The target is the hypervirulence associated protein TUDOR domain-containing protein from the Alternaria alternata complex.

Target sequence: MSSQATIPEGERKKANVARDANAAERVAGFKVGDKVKMKVIESLEDGSTRTSFRTFTISTAHDNGLRWVYQLSNSEGSLHEDGARFPETELKAA

Starting minibinder: DRLRRLRRVARRFRRNQGSFLDDRYYWQLRIIFALIEGGSGRRSIRRLRRIIDEAMRDASRDNTAEAREFLEFLKRLKEILDQ

The predicted pose of the binder on its target:
């Protein structure tokens, strides 16, 4: 119950007014150890792609100056996509 | 082999620069990455070429620094594919 979502300002990001106007609003929605779900894109044998949700654990959290980004570990403890950083908007609480 | 080199280049870019990309380029990167990581056949390679060429045309019309970095990444992938 302790983790609250930040105040959503999702009405419009298309204006792209993020010239640090939202700097005070950038609060991490997740912390190290949290379980999250994320959409993953899988390549199929016929060359098409498919999406599914998978569960990961937050390994790191970092504010890169534009958004909070996270590295994710799988159930084996390895970093998903070799340590790629995923924006918070891709993640949901598991 | 060629796929291993593609993966190395793509993973480095994804890790270092991918989270700065605008939404359109970010999604193109996600699809490209999935095709490279899947690496299952000739149809995947053909689709990868098509998506890279499309993304290169889009990025070349954009003068932002992120588009230029993405374009350089796409050129490196295309060079590997053409070898």
């Amino acid at each position: 119950m302790s983790s609250q979502a930040t105040i959503p300002e999702g009405e419009r990001k298309k204006a792209n007014v993020a010239r640090d106007a939202n700097a005070a609003e950038r609060v991490a929605g997740f912390k190290v150890g949290d379980k999250v779900k994320m959409k993953v894109i899988e390549s199929l044998e016929d060359g098409s792609t498919r999406t599914s949700f998978r569960t990961f654990t937050i390994s790191t959290a970092h504010d890169n100056g534009l958004r909070w980004v996270y590295q994710l570990s799988n159930s084996e403890g390895s970093l998903h996509e070799d340590g790629a950083r995923f924006p918070e908007t891709e993640l949901k609480a598991a | 082999d060629r796929l291993r080199r593609l993966r190395r280049v793509a993973r480095r870019f994804r890790r270092n620069q991918g989270s700065f990309l605008d939404d359109r380029y970010y999604w193109q990167l996600r699809i490209i990455f999935a095709l490279i990581e899947g690496g299952s056949g000739r149809r995947s390679i053909r689709r990868l070429r098509r998506i890279i060429d499309e993304a290169m045309r889009d990025a070349s019309r954009d003068n932002t620094a992120e588009a230029r970095e993405f374009l350089e990444f796409l050129k490196r992938l295309k060079e590997i594919l053409d070898q």

All structures and effects reported here come from a structural model and, though plausible, have not been checked by experiment.

## Round 1

The binder receives W27D+A34T+R47L. In helix 2, W27 lies against the target's K39 and I41, and A34 also touches I41; R47 in helix 3 hydrogen-bonds to the target's G47 backbone. Predicted affinity falls, so the starting design remains the parent. The model cannot place the variant reliably, perhaps because small, charged aspartate covers I41 poorly.

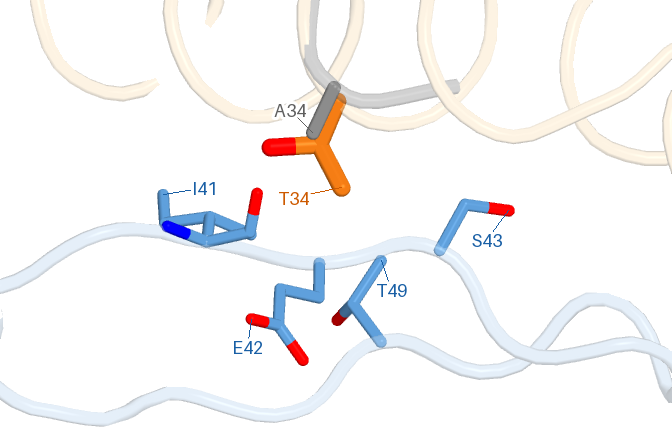
A34T overlaid on the parent's pose, with the old side chain gray, the new one orange and target residues I41, E42, S43 and T49 blue. Only one of the repeated predictions is pictured each time, with dashes for its possible hydrogen bonds; the text follows the consensus of the predictions, so the two can differ.

## Round 2

R11E+R14I+R43K replaces three binder arginines. R11 touches the target's D82, R14 forms a salt bridge with E81 and contacts A84 and F86, and R43 meets D46. The changes are predicted to weaken binding. No dependable pose emerges, but removing positive charge from helix 1 probably suits this acidic patch badly.

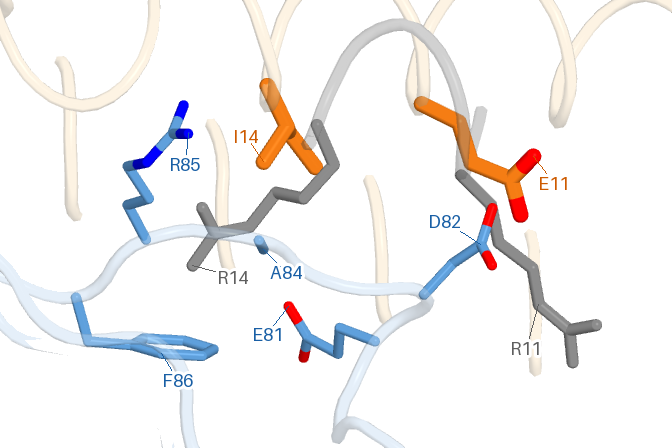
R14I and R11E near target E81, D82, A84 and F86.

## Round 3

Next is R15P+F20W+G38P. Binder R15 hydrogen-bonds to the target's D82 backbone, F20 rests on N64 and L66, and G38 grazes S43. Predicted affinity drops, and the binding mode becomes uncertain. Proline lacks a backbone amide hydrogen and may distort both helices involved.

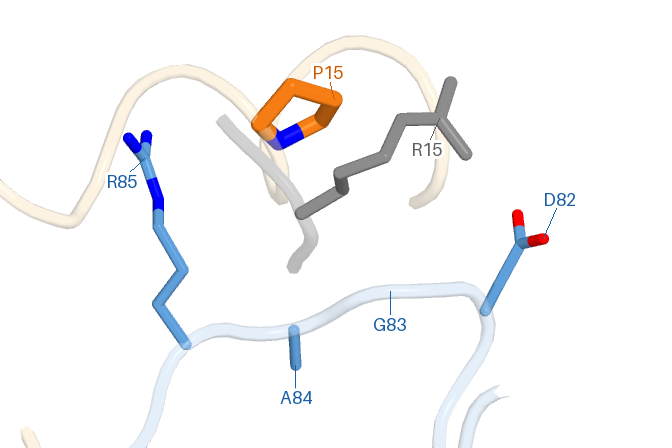
R15P near target D82, G83, A84 and R85.

## Round 4

L35F+G38A+R47E alters binder residues that touch the target's T49, S43 and G47, respectively. Predicted affinity falls sharply. Without a reliable pose the cause is unclear, although E47 would bring negative charge toward the target's acidic E45 and D46.

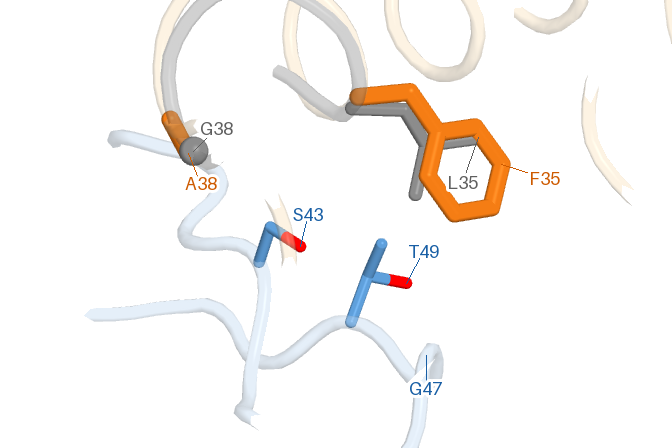
G38A and L35F overlaid on the parent's pose, beside target S43, G47 and T49.

## Round 5

In R30H+F33W+R43D, binder R30 starts out linking the target's K39 backbone and E90, while F33 touches E81 and R43 touches D46. Binding is predicted to weaken, and the variant's placement is unresolved. Histidine may be too short to make both links, and D43 could repel the target's D46.

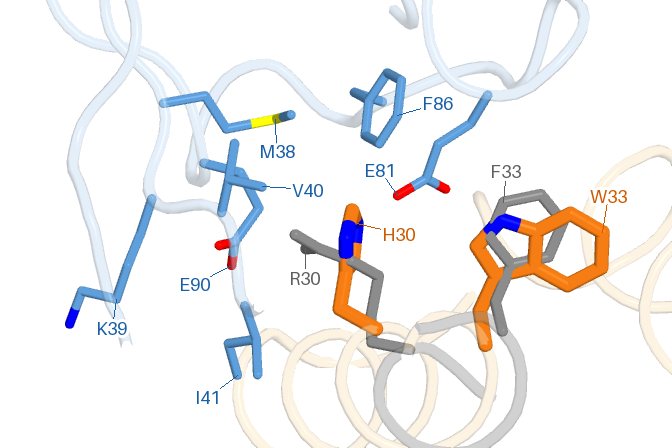
R30H and F33W near target K39, E81, F86 and E90.

## Round 6

S19E+S44Q replaces two binder serines. S19 in helix 1 hydrogen-bonds to the target's N64 and R67, while S44 in helix 3 only brushes S43, L44 and G47. Predicted affinity rises greatly, and this variant becomes the parent.

E19 keeps both partners, touches V69 and forms a salt bridge with the target's R85. Q44 hydrogen-bonds to the target's S43 and L44 backbone, and binder D23 now engages R67 and T89. The longer side chains probably reach partners that serine cannot, though their separate contributions are unknown.

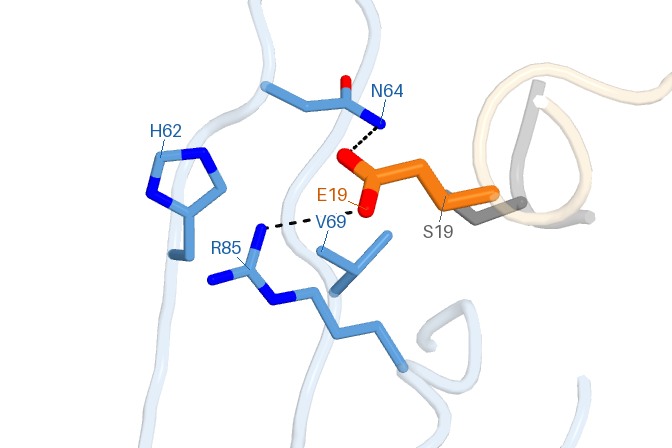
S19E near target H62, N64, V69 and R85.

## Round 7

D23F+L35F adds aromatic rings to helix 2. Binder D23 has a salt bridge to the target's R67 and a hydrogen bond to T89; L35 touches T49. Predicted affinity is essentially unchanged, and the parent stays. F23 loses both polar links, while F35 spreads across the target's S43, G47 and T49, so loss and gain may cancel.

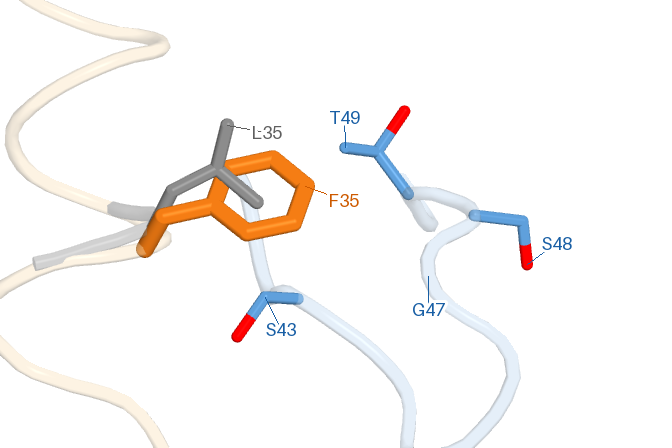
L35F near target S43, G47, S48 and T49.

## Round 8

The changes are Y26F+E37K+G41T. Binder Y26 lies on the target's F86, P87 and E90 and hydrogen-bonds to the R85 backbone; E37 and loop residue G41 have no stable partners. The combination is predicted to strengthen binding and becomes the parent.

F26 retains the ring contacts without the hydrogen bond. K37 forms a salt bridge with the target's E81, and T41 hydrogen-bonds to the E45 backbone. Recruiting two idle positions, one by reversing its charge, plausibly explains the gain.

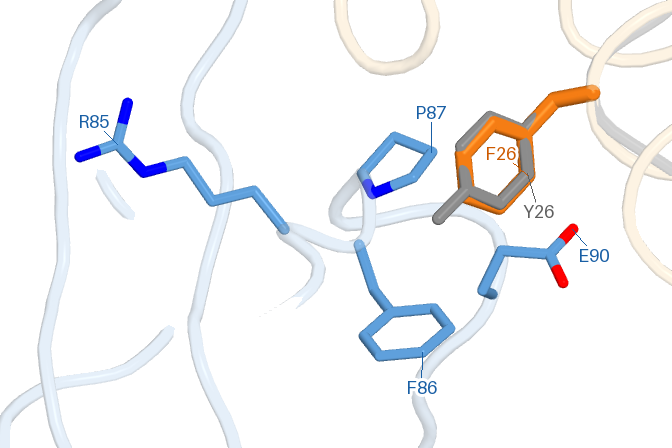
Y26F near target R85, F86, P87 and E90.

## Round 9

F26V+W27L+L35Y involves binder F26, on the target's F86, P87 and E90; W27, on K39 and I41; and L35, which skims S43, G47 and T49. Predicted affinity declines. V26 retains only E90, L27 scarcely reaches I41, and the binder's D23 loses its salt bridge. Y35 gains a hydrogen bond to the target's G47 backbone, apparently too little to offset losing two large rings.

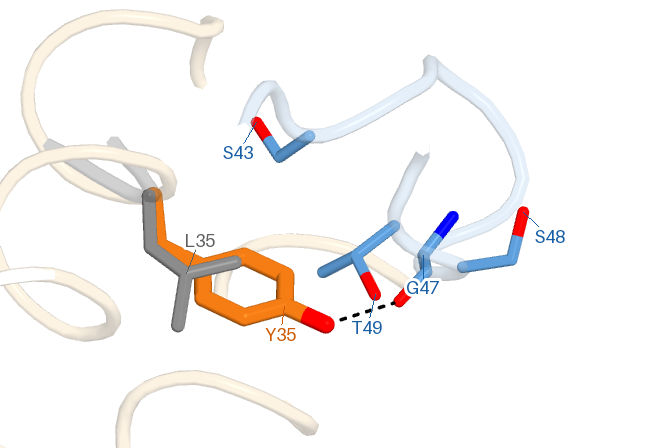
L35Y near target S43, G47, S48 and T49.

## Round 10

F20E+Q44E replaces binder F20, which contacts the target's N64, and Q44, which hydrogen-bonds to S43 and the L44 backbone. The pair is predicted to weaken binding. E20 touches L66 instead, and E44 keeps only the S43 bond. Unlike glutamine, glutamate cannot donate a hydrogen bond to a backbone carbonyl, and it may repel the target's E45.

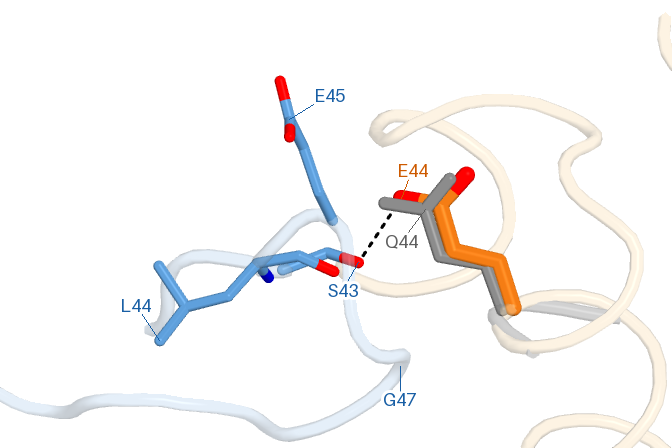
Q44E near target S43, L44, E45 and G47.

## Round 11

Before R14N+A34V+K37H, binder R14 and K37 both form salt bridges with the target's E81, and A34 touches I41. Predicted affinity falls steeply. N14 only hydrogen-bonds to E81, H37 has no lasting contact, and V34 extends to the target's E42 and S43. Binder R30 picks up E81, but this seems not to compensate for the lost bridges, which include D23's to the target's R67.

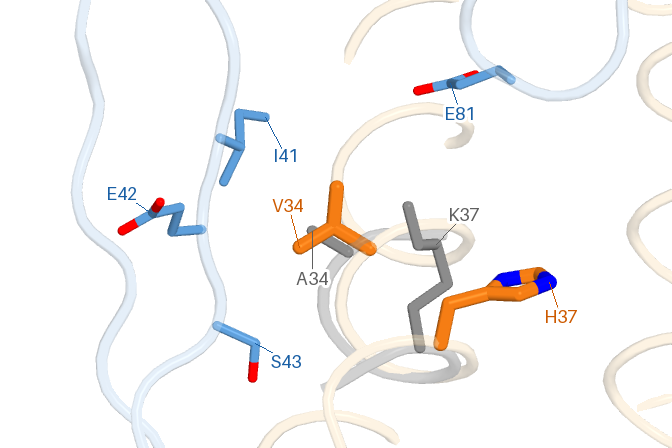
A34V and K37H near target I41, E42, S43 and E81.

## Round 12

R14E+R30F changes binder R14, paired with the target's E81, and R30, which touches M38 and F86 while linking the K39 backbone and E90. Binding is predicted to weaken greatly, and no credible pose is found. E14 would likely face a like charge, and phenylalanine can make neither of R30's polar links.

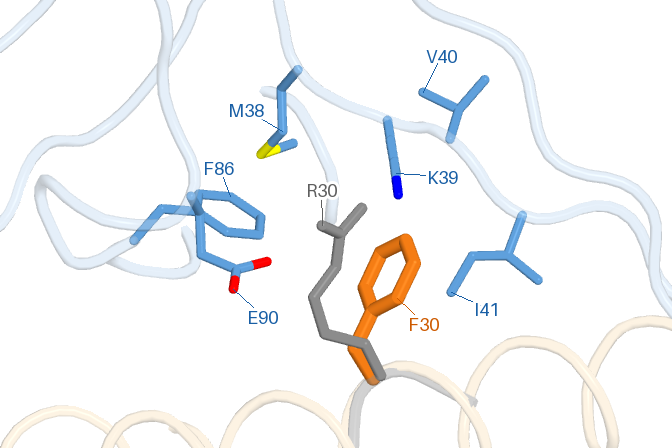
R30F overlaid on the parent's pose, beside target M38, K39, F86 and E90.

## Round 13

R14Y+W27D+R30W replaces the same binder arginines, partners of the target's E81 and E90, along with W27, which covers K39 and I41. Predicted affinity drops sharply. The pose is again uncertain; aromatic bulk probably cannot substitute for charge, and D27 offers little nonpolar surface.

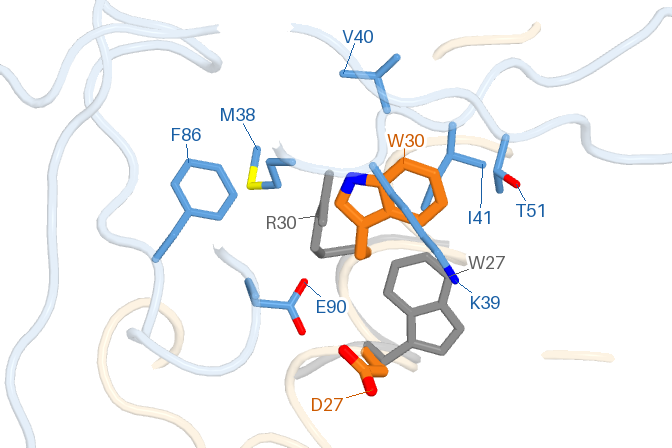
R30W and W27D overlaid on the parent's pose, beside target K39, I41, F86 and E90.

## Round 14

R14E+F26M alters the binder's R14 link to target E81 and the F26 ring over F86, P87 and E90. The model predicts much weaker binding. E14 touches only A84, M26 touches only P87, and binder R30 loses its hold on the target's M38 and K39. Charge reversal and the missing flat ring may both contribute.

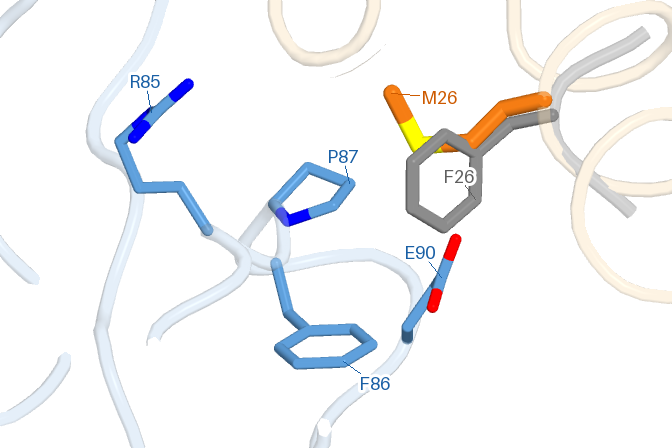
F26M near target R85, F86, P87 and E90.

## Round 15

In L21F+F26D, binder loop residue L21 initially hydrogen-bonds through its backbone to the target's R67, and F26 covers F86, P87 and E90. Predicted affinity falls substantially. F21 makes no consistent contact, and binder D23 loses its polar links. D26 sits close to the target's E90, probably trading favorable packing for repulsion.

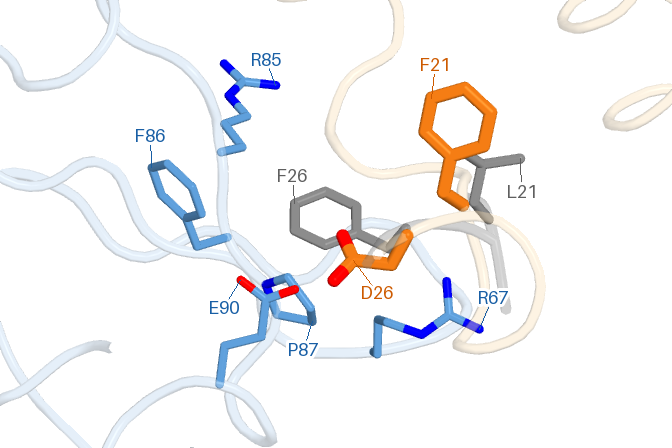
F26D and L21F near target R67, F86, P87 and E90.

## Round 16

D23H+R30I+T41K changes three polar contacts: binder D23 with the target's R67 and T89, R30 with K39 and E90, and T41 with E45. The set is predicted to weaken binding greatly. H23 hydrogen-bonds to E90 instead, I30 touches only I41, and K41 hardly meets E45. Binder K37 also loses the target's E81, so the decline likely reflects a widely disrupted polar network.

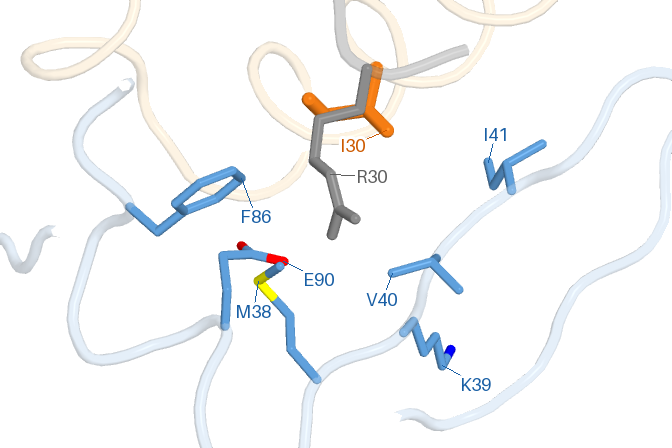
R30I near target M38, K39, I41, F86 and E90.

## Final design

The best design comes from round 8 and carries S19E+Y26F+E37K+G41T+S44Q. Its interface is modelled with confidence, and its predicted affinity is far above that of the start.

Final sequence: DRLRRLRRVARRFRRNQGEFLDDRYFWQLRIIFALIKGGSTRRQIRRLRRIIDEAMRDASRDNTAEAREFLEFLKRLKEILDQ

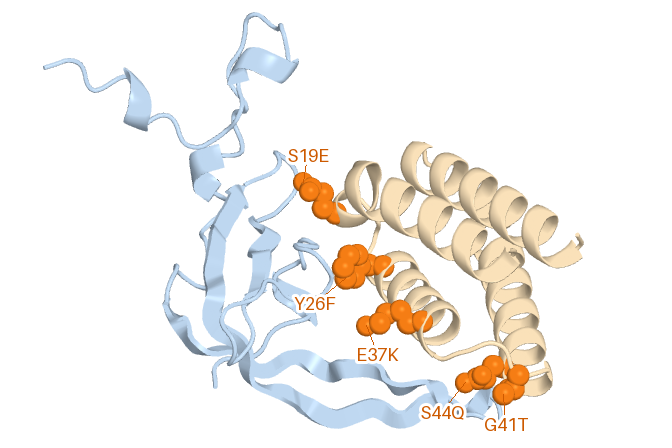
The whole final complex, with the target pale blue, the binder pale orange and side chains that differ from the start as orange spheres.

The predictions favor long, positive side chains at binder positions 14, 30 and 37, facing the target's E81 and E90. Acidic side chains suit binder positions 19 and 23, opposite the target's R85 and R67, although D23 can be replaced alongside L35F with little predicted effect. Aromatic rings are favored at binder position 26, over the target's F86 and P87, and at 27, over K39 and I41. Neutral hydrogen-bonding residues, binder T41 and Q44, suit the target's S43 to E45 stretch.

The same predictions argue against replacing the binder's R14 or R30, shrinking its rings at 26 and 27, placing acids beside target carboxylates, or putting proline in its helices. Because every change was made in combination, these preferences are inferences rather than isolated effects.